Student: The target is a CRM domain-containing protein from Verrucomicrobiota: MSDGLNAKLPGPLLRRLKSMGQLLPPTLMIGKQGLSPEFMRSLDAELEGRELVKIKFTAFKAEKKELVKKLALDSSSHLVMRVGNVAVLYRQNSDAAKRRISG

The starting antibody Fv is: VH: EVQLVESGGGLVQPDGSLRLSCAVSGYSEDDAYNLNWIRQTPGKGLEWVASVYGNGEITYNPSVKGRITISRDGSKNTFYLQMNSLRAEDTAVYYCAKYEFDVDDELEDVWGQGTLVTVSS VL: DIQLTQSPSSLSASVGDRVTITCRASKSIYYNSFDFLNWYQQKPGRAPKLLIYAADELASGVPSRFSGSGSGTDFTLTISSLQPEDFATYYCQQYVESLSTFGQGTKVEIK

The predicted pose of the binder on its target:
Amino acid sequence: MSDGLNAKLPGPLLRRLKSMGQLLPPTLMIGKQGLSPEFMRSLDAELEGRELVKIKFTAFKAEKKELVKKLALDSSSHLVMRVGNVAVLYRQNSDAAKRRISG
Amino acid sequence: EVQLVESGGGLVQPDGSLRLSCAVSGYSEDDAYNLNWIRQTPGKGLEWVASVYGNGEITYNPSVKGRITISRDGSKNTFYLQMNSLRAEDTAVYYCAKYEFDVDDELEDVWGQGTLVTVSS
Amino acid sequence: DIQLTQSPSSLSASVGDRVTITCRASKSIYYNSFDFLNWYQQKPGRAPKLLIYAADELASGVPSRFSGSGSGTDFTLTISSLQPEDFATYYCQQYVESLSTFGQGTKVEIK
């Protein structure tokens, strides 16, 4: 994967991420505090630990389409999918020894 | 409440074509959508056929590659499964299904009633 | 491809019995704290209905007598106290790869 997140994910990898993401349990919630610094730190930690992370909107549901774009940009992750009030983000771990998905 | 209705099944000859429809009602136009086509035969049980994911990305079972495609109308409320070069092994009940978080934010599935495709000479 | 093998193929049990059904995957379906395995119930003439996703998460509206367990390659669906409405065929499904696959099914018959 390139160091910039402008490169698209390889097709086989993206298909696998979407399959897993459809029924991935969410582990982070966007509540009334929104995209607070605390939330963004939690998201960064989840992406480093899990690479594939589902977020659920419990607030800001009307703004979710724009907020997922900002989330992906600010976390340097790929938006794999957004369905209903959930979004799936992917960021390959920068440490090759910690990478858990092979495409 | 989201509801799915399949239609378009019927009897078709080998190498023939058929287009199945999945009409979706109760869907908010604000939501991106996932839709799954799953088929069932008495001998082979359940088999995943194809999926459309929230950003419009589509994946297919390799067993149907090149013969089956998904499309949708411009209104986004009807999805189609175009089936070409049909074979006996394509005989099945075809379901469309989706997954949705309900009002309590628990995951639920919604299925249509199924539509039967029979491929015979 | 990941093959899923269910055991038994069928069983008969009495109301109130504890029933277990197993699903074995040919390859691990574990990734990052989740096992990507679903359980479905299907009654004759009806579409399947999701019971369990991610190996142990109950879907909406599913009675608590249903539970899922296991990790990696070996999974179990448990019905703690079988009810008459639980007569059905049960399927497992993996979705850890883009080619999702199902087990062959287990038919549960109420005596």

Tutor: All structures and outcomes here are computed, not measured by experiment.

Student: With H: and L: marking the antibody's sequentially numbered heavy and light chains, and target residues unprefixed, does L:S98→R retain, exceed or fall short of the starting design's binding?

Tutor: It is predicted to fall far short. L:S98 in CDR-L3 rests against R15, and the variant has no reliable pose. Arginine probably brings bulk and repulsion to this positively charged helix.

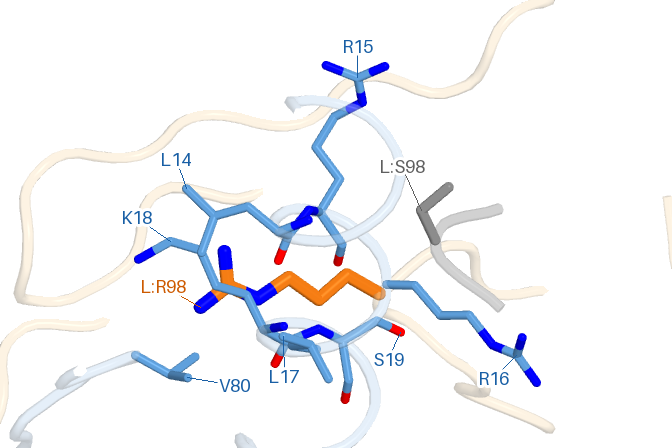
L:S98→R overlaid on the earlier pose near R15, with the old side chain gray, the new one orange and target residues blue. Only one of the repeated predictions is pictured each time, with dashes for its possible hydrogen bonds; the discussion ignores those that don't recur across predictions.

Student: Would L:A54→E leave binding unaffected?

Tutor: No, predicted binding drops sharply, with no convincing placement. L:A54 in CDR-L2 lies against P25, a nonpolar contact that likely suits a methyl group better than a larger, charged side chain.

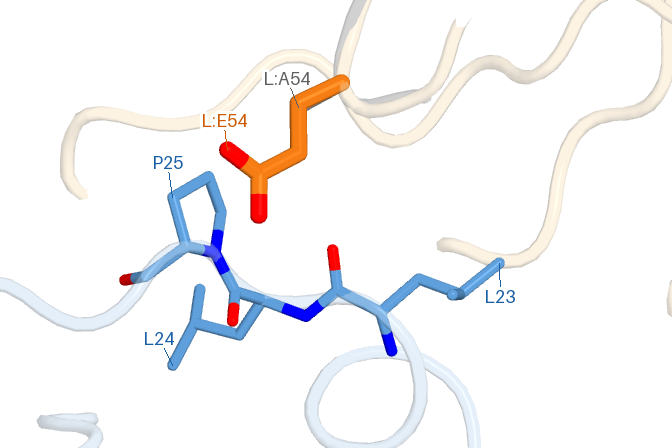
L:A54→E overlaid on the earlier pose beside L23, L24 and P25.

Student: Is H:D31→N enhancing, neutral or detrimental?

Tutor: Strongly detrimental, as predicted. H:D31 in CDR-H1 only grazes G84, which hardly explains why the pose becomes uncertain. Asparagine keeps the shape, so the lost negative charge may matter.

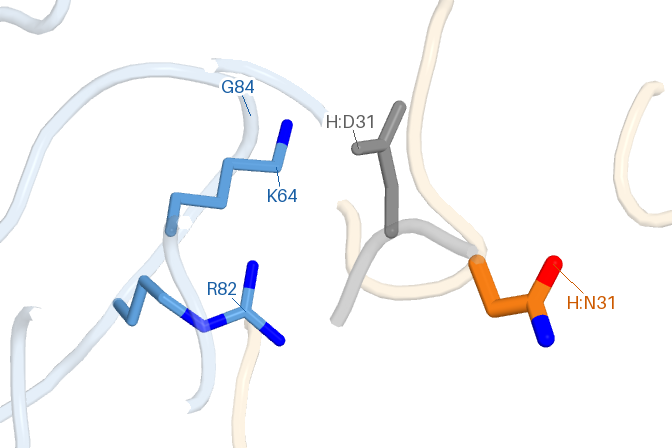
H:D31→N with K64, R82 and G84.

Student: How does H:D30→S look for binding?

Tutor: Poor; modelled binding deteriorates greatly. H:D30 in CDR-H1 forms a salt bridge with K65. Serine cannot replace that charge pair, which may be why no dependable pose emerges.

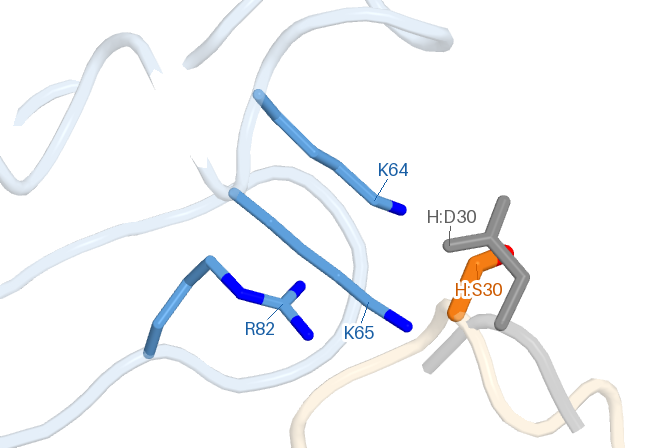
H:D30→S overlaid on the earlier pose near K64, K65 and R82.

Student: My colleague thinks H:N36→H binds more poorly than the best design so far. Is that so?

Tutor: The prediction agrees, by a wide margin. H:N36 in CDR-H1 just brushes Q22, and the variant has no settled pose. The ring may crowd this spot, though so light a contact tells us little.

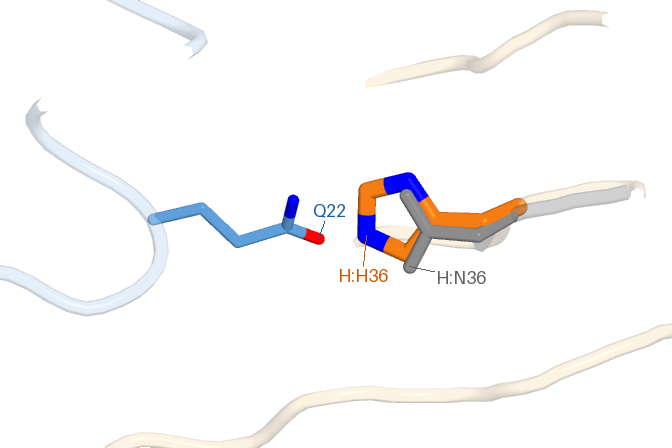
H:N36→H overlaid on the earlier pose beside Q22.

Student: Does H:T59→W retain, exceed or fall short of the best design so far?

Tutor: It falls well short in predicted binding, and cannot be placed with confidence. H:T59 in CDR-H2 sits against R15. Tryptophan can stack on arginine, but here it probably lacks room.

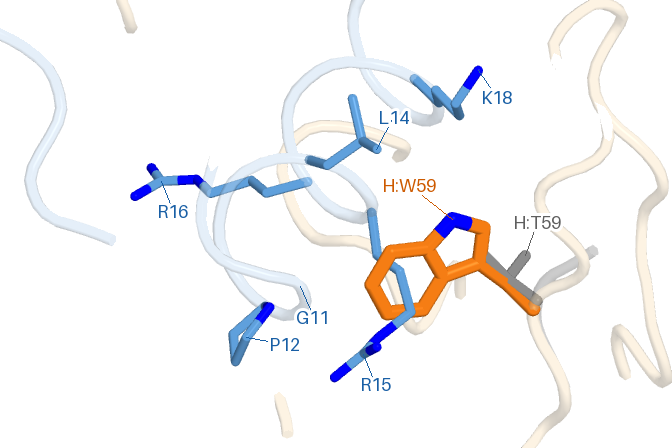
H:T59→W overlaid on the earlier pose near L14, R15 and K18.

Student: Would H:D30→R/L:F34→I/L:F36→I/L:V96→N leave binding unchanged?

Tutor: No, predicted binding plunges and the pose is uncertain. The charge facing K65 is reversed. CDR-L1 loses the rings of L:F34, over L24, P25 and T27, and L:F36, over M20 and L24. L:V96 in CDR-L3, whose backbone hydrogen-bonds to R16, turns polar. No single mutation can be blamed.

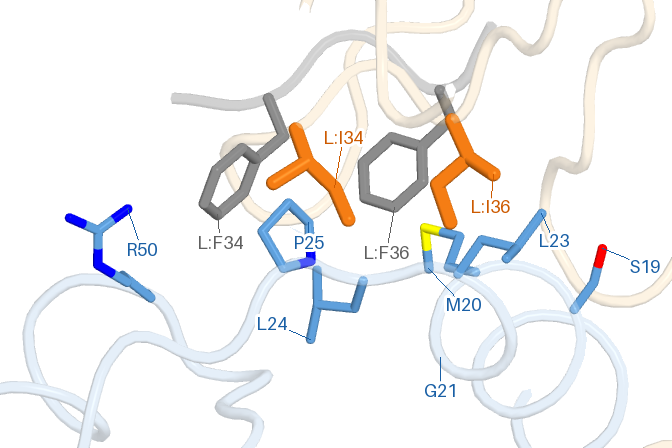
L:F34→I/L:F36→I overlaid on the earlier pose near M20, L24 and P25.

Student: How would you classify L:F34→Y: enhancing, neutral or detrimental?

Tutor: Enhancing, by prediction, and it becomes the best design so far. The ring keeps L24 and P25, trades T27 for R50, and gains a hydrogen bond to the L52 backbone. The hydroxyl plausibly adds a polar anchor while preserving the nonpolar packing. Elsewhere, H:D105 now meets N85.

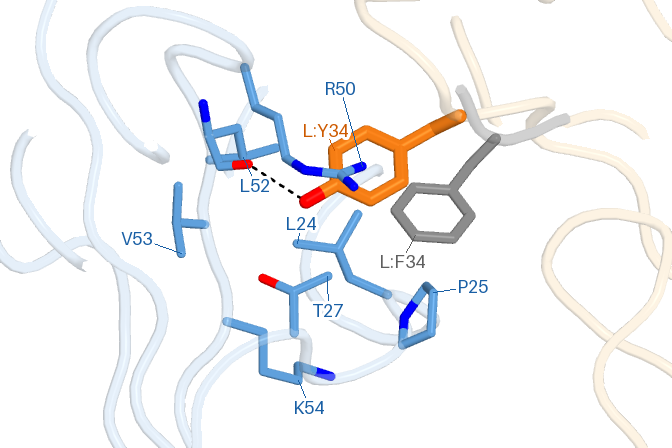
L:F34→Y with L24, P25, T27, R50 and L52.

Student: How does L:Y30→F/L:Y31→R/L:Y34→F/L:V96→P look?

Tutor: Poor, with much weaker binding expected. L:Y31 in CDR-L1 lies against M20, R100 and I101 and hydrogen-bonds to E51; arginine holds no lasting contact there. L:F34 gives up R50 and the L52 bond, and position L:30 loses its faint touch on R100. L:P96 shifts from R16 to S19 and M20, while L:Y95 leaves M20 and H:A32 gains M81. The CDR-L1 losses look costly, but none is isolated.

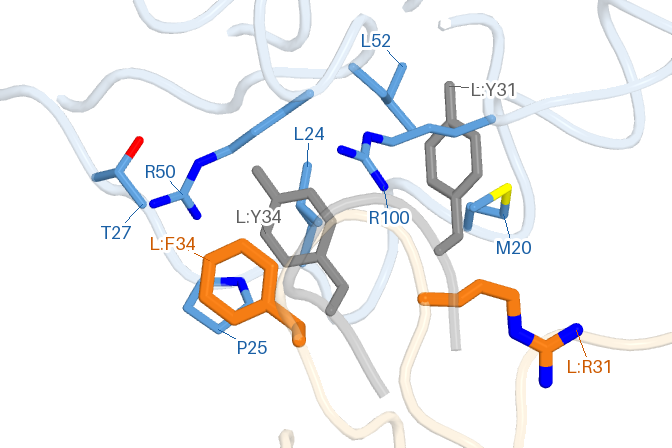
L:Y34→F/L:Y31→R with M20, P25, R50, L52 and R100.

Student: Is my colleague justified in expecting weaker binding from H:Y53→I/H:D104→N/H:E106→Q/L:Y34→K?

Tutor: Yes, the prediction is far weaker, with no trustworthy pose. H:Y53 in CDR-H2 loses the ring that rests on K18, and lysine replaces L:Y34 beside positive R50. CDR-H3 also sheds two negative charges, although H:D104 only skims K56 and H:E106 has no persistent contact. Any of these could contribute.

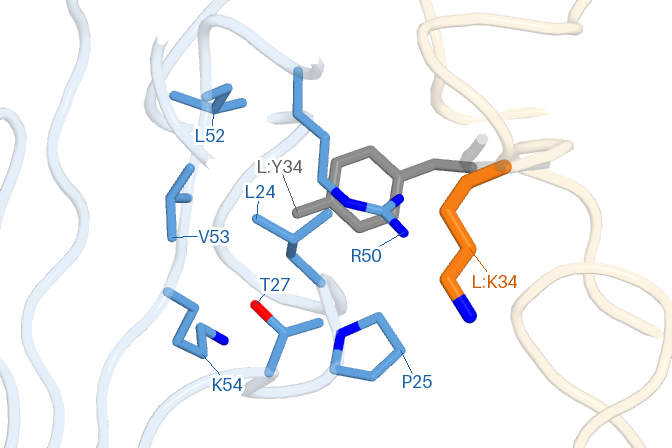
L:Y34→K with L24, P25, R50 and L52.

Student: Does L:Y95→Q match, exceed or fall short of the best design so far?

Tutor: Its computed binding falls far short. L:Y95 in CDR-L3 covers M20 and L23 and hydrogen-bonds to the L23 backbone. With glutamine the pose is unreliable, suggesting that this particular design leans on those contacts.

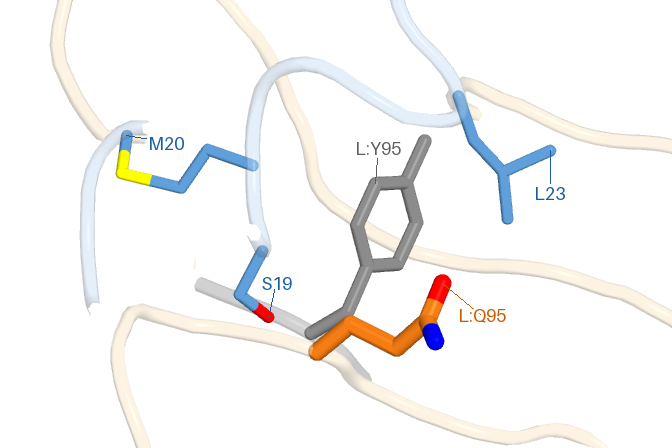
L:Y95→Q overlaid on the earlier pose near S19, M20 and L23.

Student: Is binding unaffected by L:Y31→K/L:N32→I/L:Y95→L/L:V96→M?

Tutor: No, it is predicted to drop steeply, leaving no credible pose. Both tyrosine rings against M20 go, and lysine brings positive charge near R100. L:N32 in CDR-L1 contacts R50 and R100 and hydrogen-bonds to the R50 backbone, a polar setting that seems ill suited to isoleucine. These effects cannot be separated from that of methionine near R16.

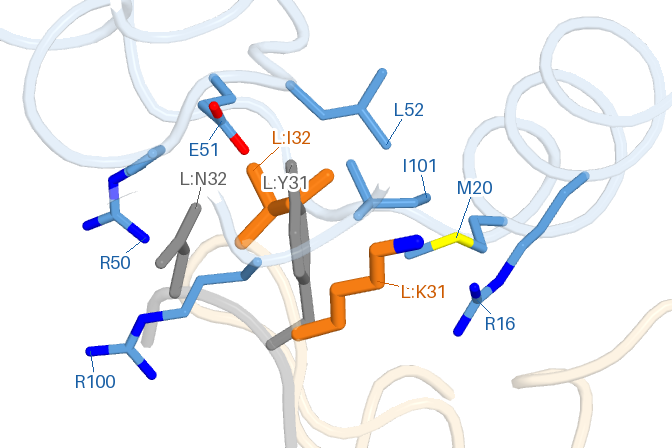
L:N32→I/L:Y31→K overlaid on the earlier pose near M20, R50, E51 and R100.

Student: Would you call H:N55→D/H:F101→L/H:V103→T/L:V96→Y enhancing, neutral or detrimental?

Tutor: Enhancing in the predictions, so all four carry forward. In CDR-H2, H:N55 only grazes L14 and K18, whereas aspartate forms a salt bridge with K18. L:Y96 keeps the backbone bond to R16 and adds packing on M20. In CDR-H3, H:L101 keeps V83 but gives up G84 and V86, position H:103 makes no stable contact either way, and H:D105 loses a salt bridge with K61. The new charge pair and ring are plausible contributors, but neither is tested alone.

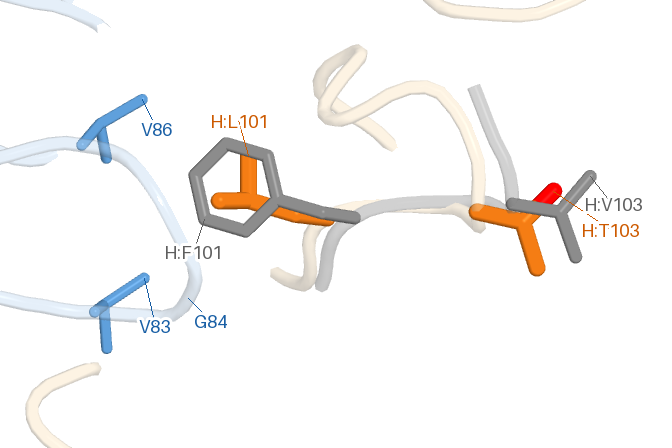
H:F101→L/H:V103→T with V83, G84 and V86.

Student: How does H:Y33→F look for binding?

Tutor: Unremarkable, with predicted binding about the same, so it is not kept. H:Y33 in CDR-H1 lies against Q22, M81 and V83, while phenylalanine merely brushes V83. Those contacts apparently add little.

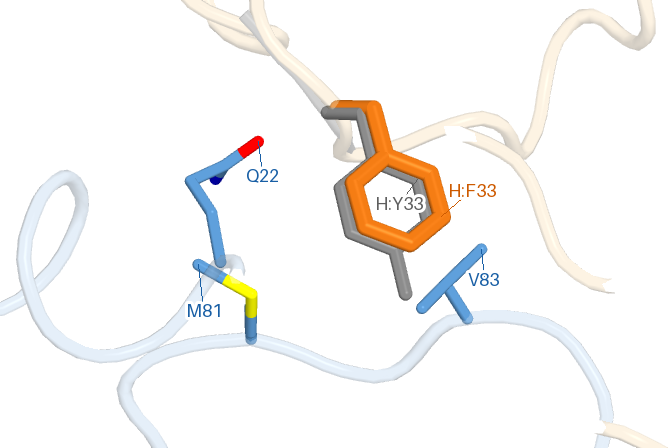
H:Y33→F with Q22, M81 and V83.

Student: My colleague suspects H:A32→Y weakens binding. What is your opinion?

Tutor: Modelled binding is comparable, and alanine stays. H:A32 in CDR-H1 touches M81 and V83, and tyrosine keeps only M81. The larger side chain seems to fit without offering any advantage.

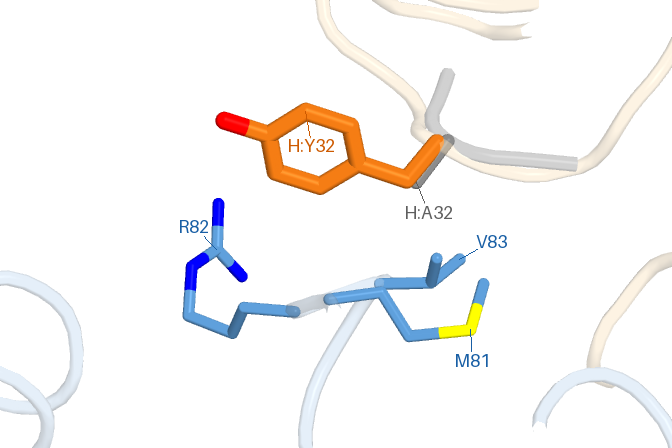
H:A32→Y with M81, R82 and V83.

Student: On the present best design, does L:Y95→Q retain, exceed or fall short of its binding?

Tutor: This time it exceeds it in the prediction, and is carried forward. Glutamine gives up the tyrosine's packing and backbone bond, only skimming S19, M20, Q22 and L23. However, L:N38 and framework L:L50 now reach L23, and H:Y53 hydrogen-bonds to Q22 as H:N34 loses it. Perhaps L:Y96 now covers M20, so the neighboring ring can go and let L23 settle against other residues. The same mutation can fare very differently in a changed background.

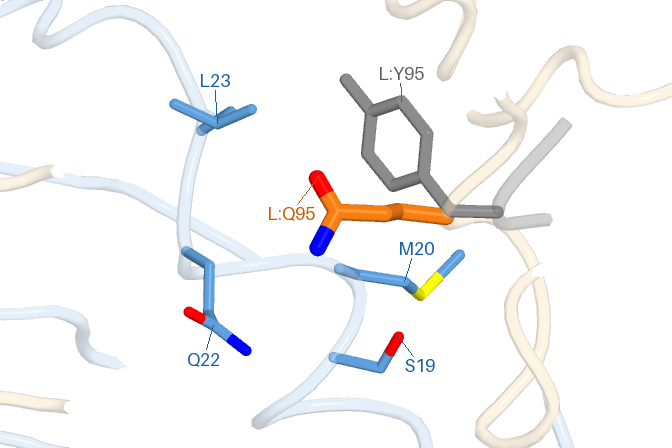
L:Y95→Q with S19, M20, Q22 and L23.

Student: Would L:N32→H leave binding unaffected?

Tutor: Yes, essentially unaffected as computed, so asparagine stays. It hydrogen-bonds to R100 and the R50 backbone, whereas histidine bonds to E51 and the backbones of G49 and K98, still touching R50. L:Y31 also loses its bond to the R50 backbone. One polar network seems to replace another of similar worth.

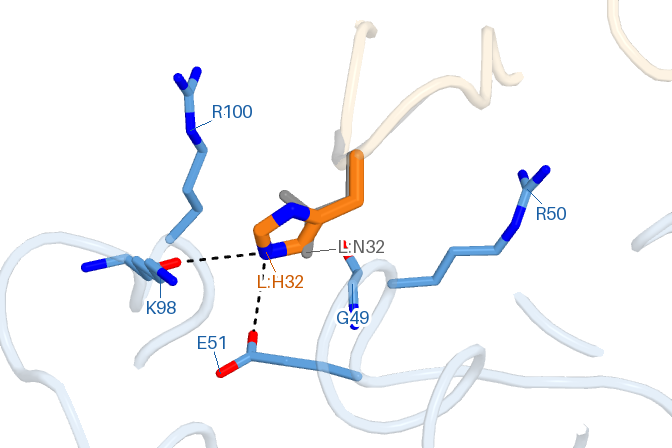
L:N32→H with G49, R50, E51, K98 and R100.

Student: Which design is best overall?

Tutor: The candidate carrying H:N55→D/H:F101→L/H:V103→T/L:F34→Y/L:Y95→Q/L:V96→Y, which has a confidently modelled interface and far better predicted binding than the start: VH: EVQLVESGGGLVQPDGSLRLSCAVSGYSEDDAYNLNWIRQTPGKGLEWVASVYGDGEITYNPSVKGRITISRDGSKNTFYLQMNSLRAEDTAVYYCAKYELDTDDELEDVWGQGTLVTVSS VL: DIQLTQSPSSLSASVGDRVTITCRASKSIYYNSYDFLNWYQQKPGRAPKLLIYAADELASGVPSRFSGSGSGTDFTLTISSLQPEDFATYYCQQQYESLSTFGQGTKVEIK

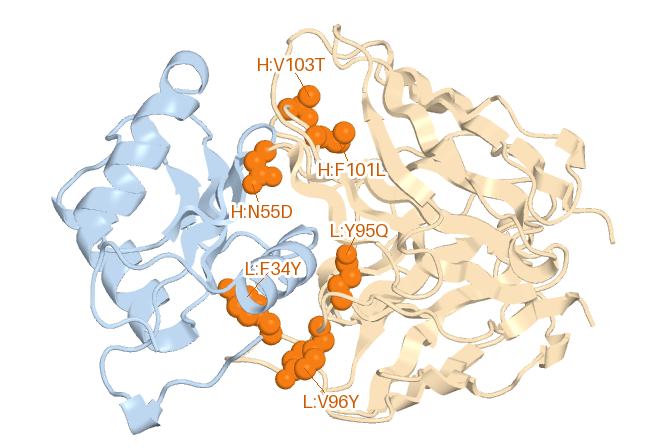
The final complex, with the target pale blue, the binder pale orange and side chains changed from the start as orange spheres.

Student: What does this target want from a binder?

Tutor: The predictions favor aromatic cover for the nonpolar patch of M20, L23, L24 and P25, supplied by L:Y31, L:Y34, L:F36, L:Y53 and L:Y96, with H:Y99 and H:L107 also on L23. Tyrosine suits L:34, where it can bond to the L52 backbone. Hydrogen-bonding side chains suit L:32 near R50, and H:N36 and H:Y53 both bond to Q22.

Around this patch, they favor acids facing the target's basic residues: H:D55 and H:E57 at K18, and H:D31, which in the final model pairs with K64 and R82. H:D30 also seems worth keeping, although its K65 bridge is absent there.

They disfavor neutralizing H:D30 or H:D31, adding positive charge near the target's arginines, and putting larger residues at H:36, H:59, L:54 or L:98. H:32 and H:33 tolerate the changes tried, while glutamine at L:95 is favored only in the later background that includes L:Y96.